# Sequential Optimisation of a Nanobody against a TetR-Family Transcriptional Regulator

The target was a TetR family transcriptional regulator from Streptosporangiaceae, and the binder was a nanobody; residues are numbered sequentially along each chain.

Target sequence: MVEDHDPLAWLGALLMTAYEVLGKLMGRLPVPISLPIPEGPDGPDAVEAITRARAALRDQPMDDITRSMIDRMCLEWLTVLDLGAMVRLAGAEEWRLEAMSYGINRCFALAEVVGPRLEE

Starting nanobody: QVQLQESGGGLVQAGGSLRLSCAASGNTFGINFMGWYRQAPGKEREFVAAINNKGYTAYADSVKGRFTISRDNAKNTVYLQMNSLKPEDTAVYYCASGPPPYWGQGTQVTVSS

Predicted complex (target, then binder):
Amino acid sequence: MVEDHDPLAWLGALLMTAYEVLGKLMGRLPVPISLPIPEGPDGPDAVEAITRARAALRDQPMDDITRSMIDRMCLEWLTVLDLGAMVRLAGAEEWRLEAMSYGINRCFALAEVVGPRLEE
Amino acid sequence: QVQLQESGGGLVQAGGSLRLSCAASGNTFGINFMGWYRQAPGKEREFVAAINNKGYTAYADSVKGRFTISRDNAKNTVYLQMNSLKPEDTAVYYCASGPPPYWGQGTQVTVSS
């Protein structure tokens, strides 16, 4: 029997894992970028932090392909956050939850490709 | 349709350990996440741990450092290793998969002082 539960709890938790992974990659850039973790009611805004990081990313002295992959991670992360907000406002349509899960997994897949490229 | 079967629950002394298992069967194509929730009497069901198909994990703050989730993709099975158990961990533990969400029937974990 399938019972109701908060489907956003674990998607939100995994989205924050993806944010931490992105932050570790940002710290390994030629000019390191700090991506602060949003904690507590007075913590930094993740959207603002990622937006600022994306602007700094454009000036990095690195190849365009790797820079583009990191930028895509940022956009995927923001897109999943917006889907989560829409789930709260308009309801937990299954396609929205599925899209969130695939977007989170794309963030992880990009991280696995980018990580080795930052060691070159 | 996905069926989830939990096992490994039981009675354990505080400070002890248990390992829960959850096997998924049926149409398991496209299951991205599996994980565990728990529900103590009179409380709402709460998130415990989740893992994706590549092994990325997330944990509730209350269990970080004590619980470890892992996954065997060939068997469509997830495990929850629970160490340093406390009476506050007493609950019915539910395996979950999704999205879309599917639930097991639950396994009781009781931690005595």

All structures, and all gains, losses and ties in binding reported here, were computed, not measured.

## 1. K54A

With K54A in the binder's CDR2, its affinity for the target was predicted to rise. K54 had made only marginal contact with the target's E112, and A54 made no lasting contact at all. Elsewhere, the binder's F33 lost its packing against the target's W10. A lysine near a glutamate might have been expected to help, so the contacts do not explain the gain. The swap was carried forward.

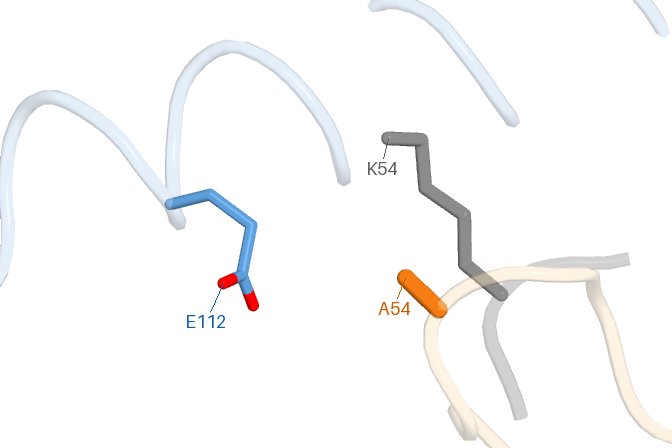
Close-up of K54A, with the old side chain in gray, the new one in orange and the target's E112 in blue. Only one of the repeated predictions is pictured each time, with dashes for its possible hydrogen bonds; the discussion ignores those that don't recur across predictions.

## 2. F33T

Entry for F33T, in CDR1: relative to the running best, predicted binding deteriorated. F33 had packed against the target's L11, L14, S101, I104 and N105, whereas T33 packed only against W10. Two neighbours in the binder also lost contacts, N32 with S101 and A50 with L14. Threonine is smaller and more polar than phenylalanine, which probably left this largely nonpolar site poorly filled. F33 was retained.

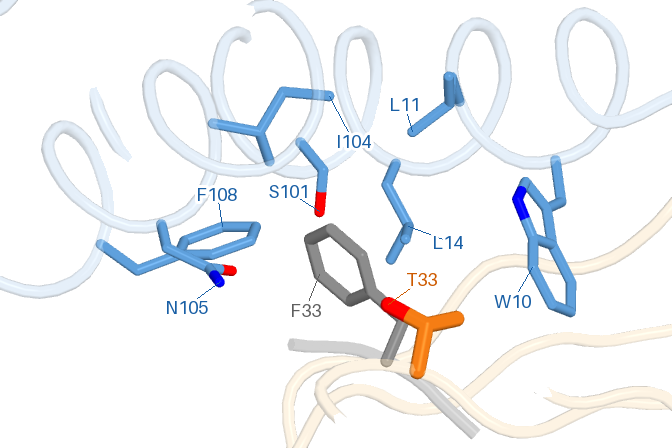
Close-up of F33T, with the target's W10, L11, L14, S101, I104, N105 and F108.

## 3. P99K

When P99K was introduced into CDR3 of the running best, predicted binding to the target was greatly weakened. P99 had packed against the target's L97, E98 and S101; K99 could not be placed reliably in the model, so no replacement contacts can be described. The positive charge is not an obvious culprit, since acidic E98 lay close by, and the contacts leave the loss unexplained. The running best kept P99.

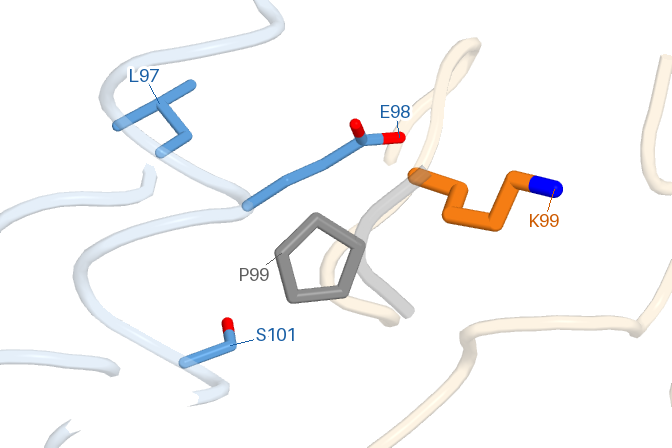
Close-up of P99K, with the target's L97, E98 and S101.

## 4. Y56I

The outcome of Y56I, in CDR2, for engagement of the target was a large predicted loss. Y56 had packed against the target's V21, F108 and E112 and had also hydrogen-bonded to E112. The model gave no trustworthy placement for I56. Isoleucine is nonpolar but has neither an aromatic ring nor a hydroxyl, so it probably could not replace both parts of tyrosine's role. Y56 stayed.

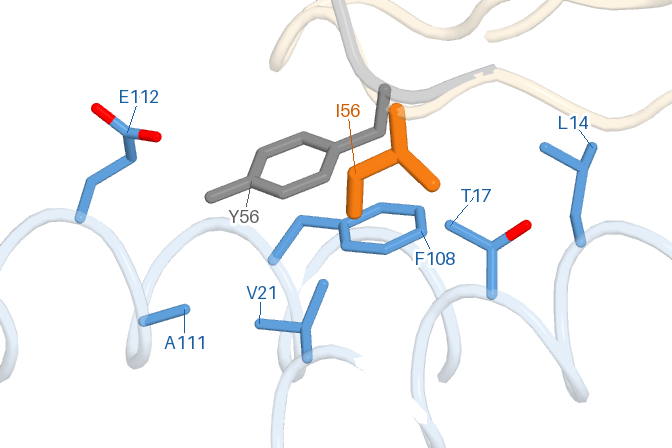
Close-up of Y56I, laid onto the earlier design's pose, with the target's L14, T17, V21, F108, A111 and E112.

## 5. A58P

Given A58P, also in CDR2, the variant was expected to fall far short of the running best in binding the target. A58 had packed its small side chain against the target's A13 and L14, while the position of P58 was too uncertain to interpret. Proline is bulkier than alanine, and the likeliest reading is that this close-packed spot had little room for it. A58 was kept.

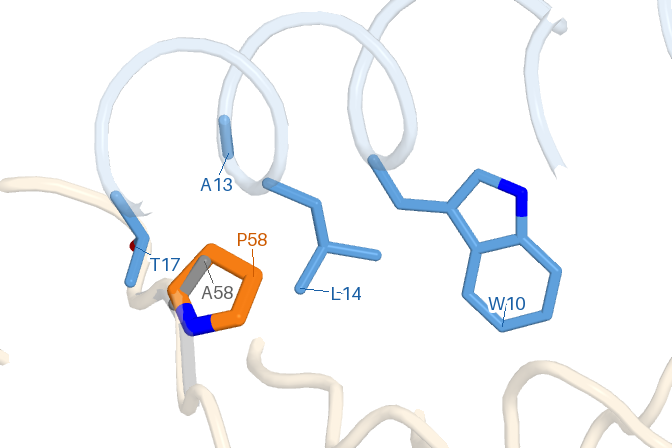
Close-up of A58P, laid onto the earlier design's pose, with the target's W10, A13, L14 and T17.

## 6. F33V

With F33V in the binder, its affinity for the target was predicted to fall sharply. The swap revisited the CDR1 position where F33 packed against the target's L11, L14, S101, I104 and N105. No dependable arrangement emerged for V33. Valine is nonpolar, like phenylalanine, but smaller and not aromatic, which suggests that greasiness alone was not enough here. The running best was unchanged.

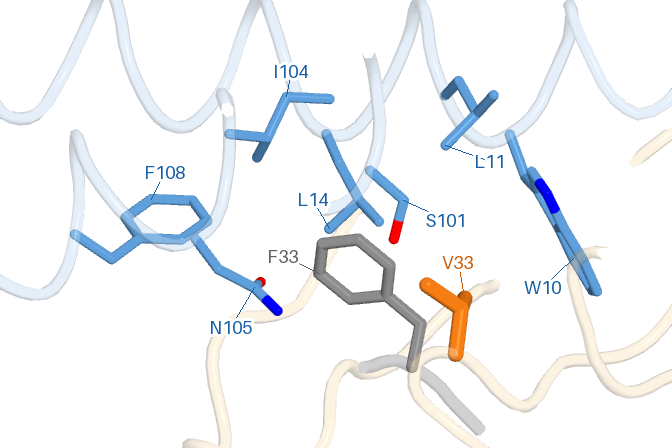
Close-up of F33V, with the target's W10, L11, L14, S101, I104, N105 and F108.

## 7. Y56R

Entry for Y56R: relative to the running best, predicted binding deteriorated severely. The tyrosine's packing against the target's V21, F108 and E112, and its hydrogen bond to E112, were again at stake, and R56 could not be positioned with any certainty. Arginine's positive charge might have suited E112, but it is not aromatic and was probably a poor partner for V21 and F108. Y56 remained.

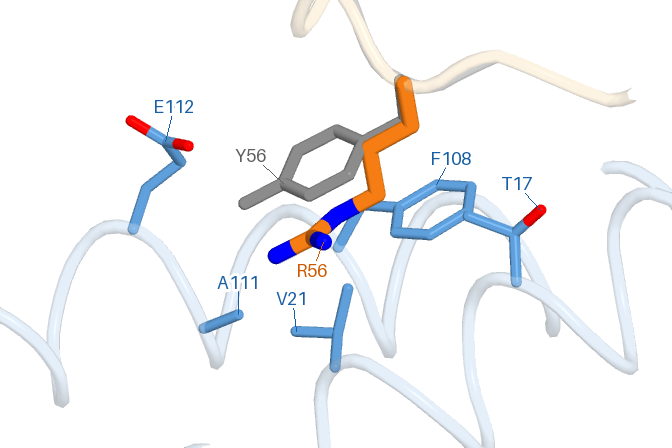
Close-up of Y56R, laid onto the earlier design's pose, with the target's T17, V21, F108, A111 and E112.

## 8. P99S

When P99S was introduced into the running best, predicted binding to the target was greatly weakened. P99 still packed against the target's L97, E98 and S101 in the running best, but the model was unsure where S99 belonged. Serine is smaller and offers less nonpolar surface, which may have cost packing against L97. P99 was retained.

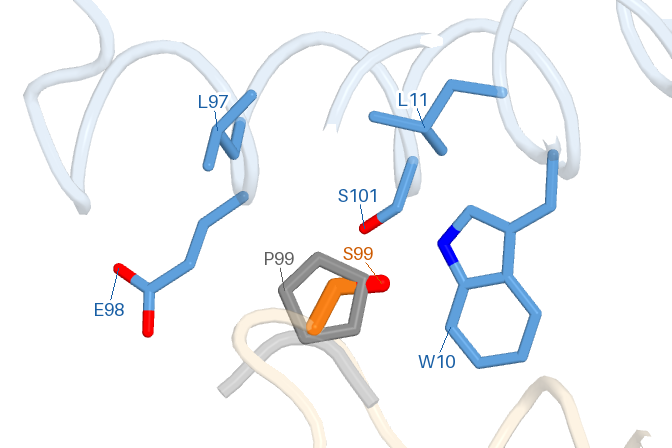
Close-up of P99S, laid onto the earlier design's pose, with the target's W10, L11, L97, E98 and S101.

## 9. A96G

The outcome of A96G, in CDR3, for engagement of the target was a predicted loss. A96 had packed against the target's W10, and G96 only grazed it. The binder's N32 also lost its packing against S101, and Y56 lost its packing against E112. Glycine has no side chain to offer W10, so the missing methyl group probably mattered. A96 was kept.

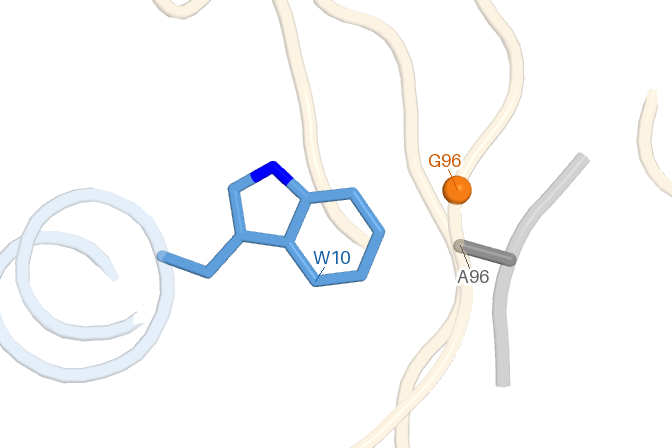
Close-up of A96G, with the target's W10.

## 10. N52H + P99T

Given N52H + P99T, the first swap in CDR2 and the second in CDR3, the variant was expected to surpass the running best in binding the target. H52 kept the hydrogen bond that N52 had made to the target's N105 and added packing against F108. T99 kept the contacts of P99 with L97 and S101 but not that with E98. The binder's F33 gained W10 and F108 while giving up L11, A54 gained packing against E112, and N32 lost its hydrogen bond and packing with S101. The aromatic histidine may have suited F108, but neither swap was tested alone, so the gain belongs to the pair. Both were carried forward.

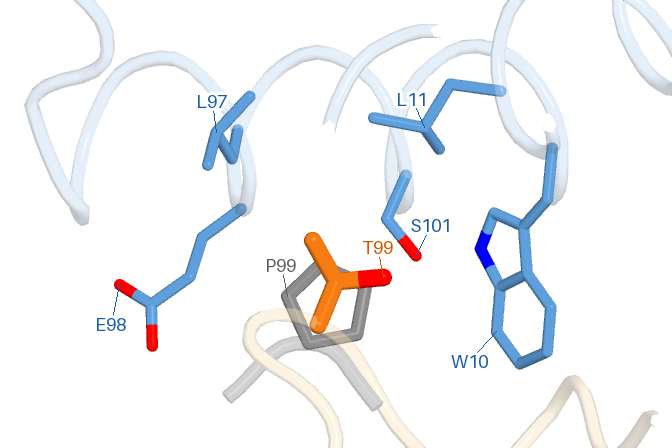
Close-up of P99T, with the target's W10, L11, L97, E98 and S101.

## 11. A96G in the updated background

With A96G in the binder, now alongside H52 and T99, its affinity for the target was predicted to fall sharply. A96 had again packed against the target's W10, and G96 held no lasting contact. The binder's T99 also lost its packing against S101. As before, the absence of a side chain facing W10 is the simplest explanation. A96 stayed in the running best.

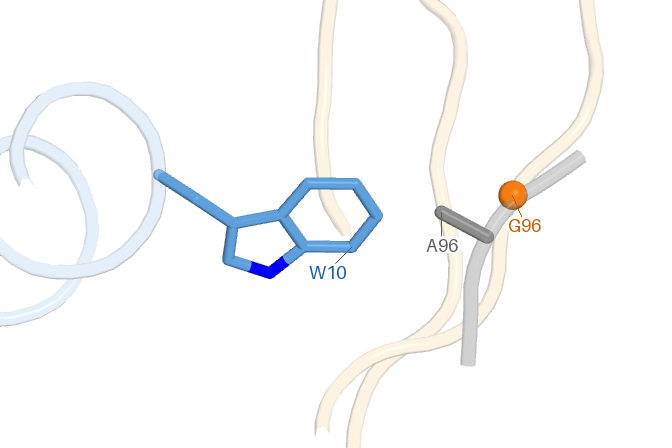
Close-up of A96G in the updated background, with the target's W10.

## 12. Y56F

Entry for Y56F: relative to the running best, predicted binding deteriorated. This swap removed only the tyrosine's hydroxyl. F56 still packed against the target's V21, F108 and E112, but the hydrogen bond to E112 was gone, and the binder's A54 no longer packed against E112. The polar contact therefore probably contributed beyond what the aromatic ring supplied. Y56 was retained.

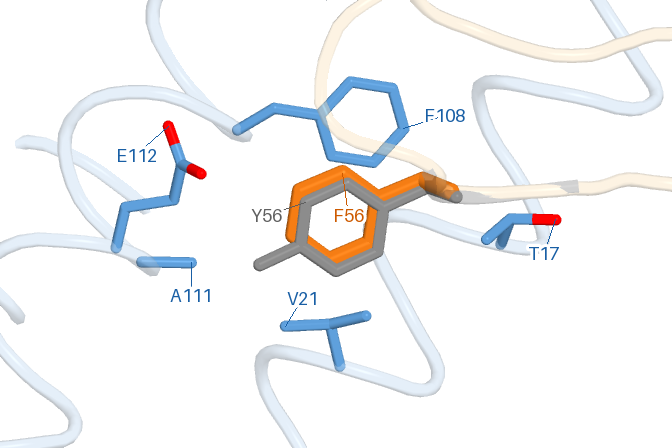
Close-up of Y56F, with the target's T17, V21, F108, A111 and E112.

## 13. T57A

When T57A was introduced into CDR2 of the running best, predicted binding to the target was improved. The binder's backbone at position 57 hydrogen-bonded to the target's T17 both before and after the swap. That contact does not depend on the side chain, which may be why threonine could be dispensed with; why alanine should be better is not evident from the contacts. The swap was carried forward.

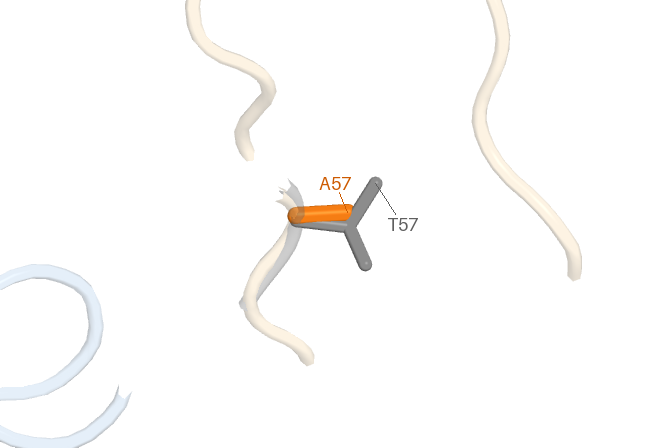
Close-up of T57A, where no target residue is close enough to be drawn.

## 14. P101N

The outcome of P101N, in CDR3, for engagement of the target was a predicted improvement. P101 had touched the target's H5 only lightly, and N101 made similarly slight contact with E94 and E98. The larger changes were in its neighbours: the backbone of G98 gained a hydrogen bond to W10, T99 gained packing against E98, and P100 exchanged E94 for W10. These shifts may account for the gain better than the asparagine's own contacts do. The swap was carried forward.

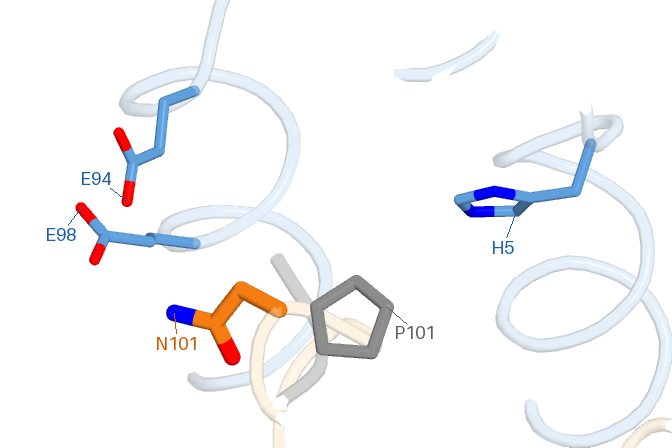
Close-up of P101N, with the target's H5, E94 and E98.

## 15. T99K

Given T99K, the variant was expected to equal the running best in binding the target. T99 had packed against the target's L97 and E98; K99 kept both contacts and added a salt bridge with E94. The opposite charges suit each other, yet the extra interaction brought no net predicted benefit, perhaps because it was offset by costs the contacts do not show. T99 was kept.

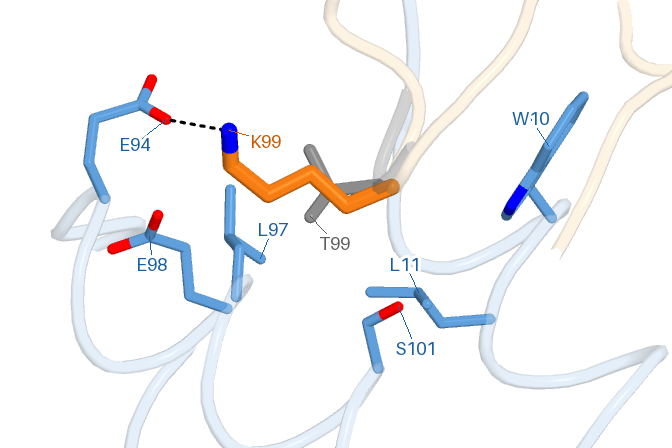
Close-up of T99K, with the target's W10, L11, E94, L97, E98 and S101.

## 16. G30Y

With G30Y in the binder's CDR1, its affinity for the target was predicted to hold steady. G30 had made only fleeting contact with the target's Y102, and Y30 settled into no lasting contact, although the neighbouring F29 gained packing against Y102. The large aromatic side chain apparently found no partner of its own. G30 was retained.

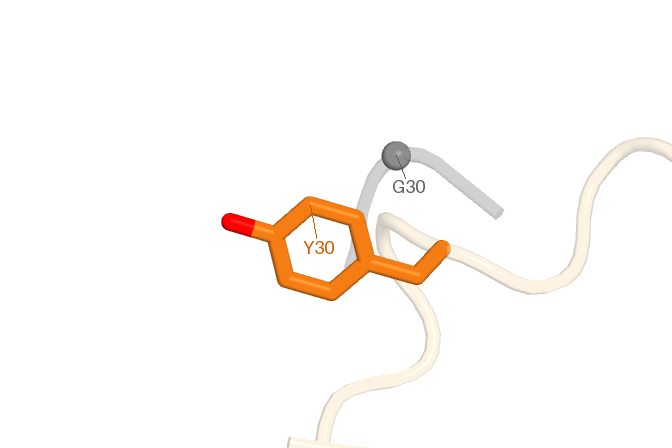
Close-up of G30Y, with the old binder laid onto the new pose and no target residue close enough to be drawn.

## 17. F33W

Entry for F33W: relative to the running best, predicted binding deteriorated severely. F33 had packed against the target's W10, L14, S101, I104, N105 and F108. W33 kept L14 and F108 and gained T17, but lost the rest. Around it, the binder's F47 lost A9, A50 lost L14, and H52 lost its hydrogen bond to N105. Tryptophan is aromatic but larger, and it was probably too big for the site. F33 stayed.

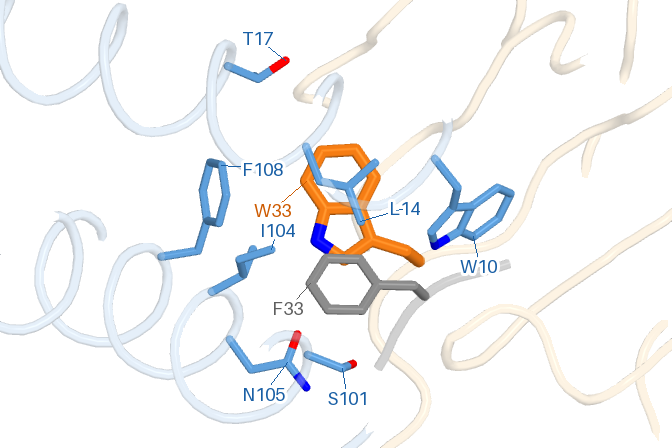
Close-up of F33W, with the target's W10, L14, T17, S101, I104, N105 and F108.

## The best design

The best design overall was the variant reached with P101N, which carried K54A + N52H + P99T + T57A + P101N. It was predicted to bind far better than the starting nanobody.

Final nanobody: QVQLQESGGGLVQAGGSLRLSCAASGNTFGINFMGWYRQAPGKEREFVAAIHNAGYAAYADSVKGRFTISRDNAKNTVYLQMNSLKPEDTAVYYCASGTPNYWGQGTQVTVSS

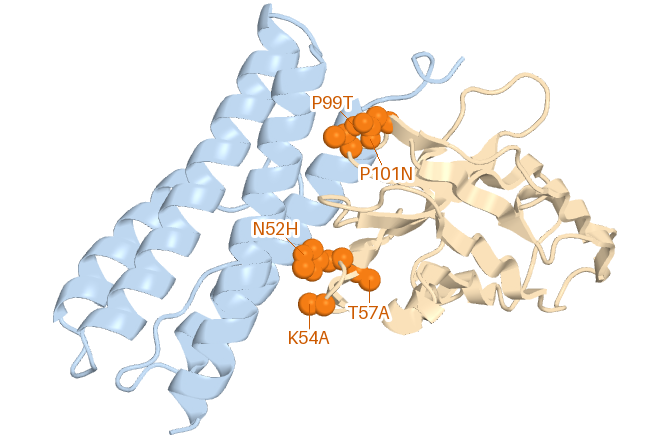
The whole final complex, with the target in pale blue, the binder in pale orange and the side chains that differ from the start as orange spheres.

## What this target wants from a binder

The predictions favor a binder that covers the target's nonpolar helical surface around W10 and L14 and meets the polar and acidic residues at its edges. Position 33 carries much of the interface and favors phenylalanine: threonine, valine and tryptophan all lost, which points to an aromatic side chain of limited size. Position 56 favors tyrosine, whose ring packs against V21 and F108 while its hydrogen bond reaches E112; phenylalanine, isoleucine and arginine each fell short.

Small side chains are favored where the fit is close. Alanine at 96 should be kept against W10, since glycine lost in both backgrounds, and alanine at 58 should not give way to proline. Alanine was also favored at 54 and 57, though the contacts do not show why; at 57, the hydrogen bond to T17 comes from the backbone.

Position 99 depends on its surroundings. Lysine and serine lost heavily in the earlier background, while lysine matched threonine in the later one, so a salt bridge to E94 is no guarantee of a gain. Threonine at 99 and histidine at 52 are favored together, with their separate shares unknown. Asparagine at 101 is favored over proline, perhaps through its effect on neighbouring residues. Adding bulk at position 30 offers no predicted advantage.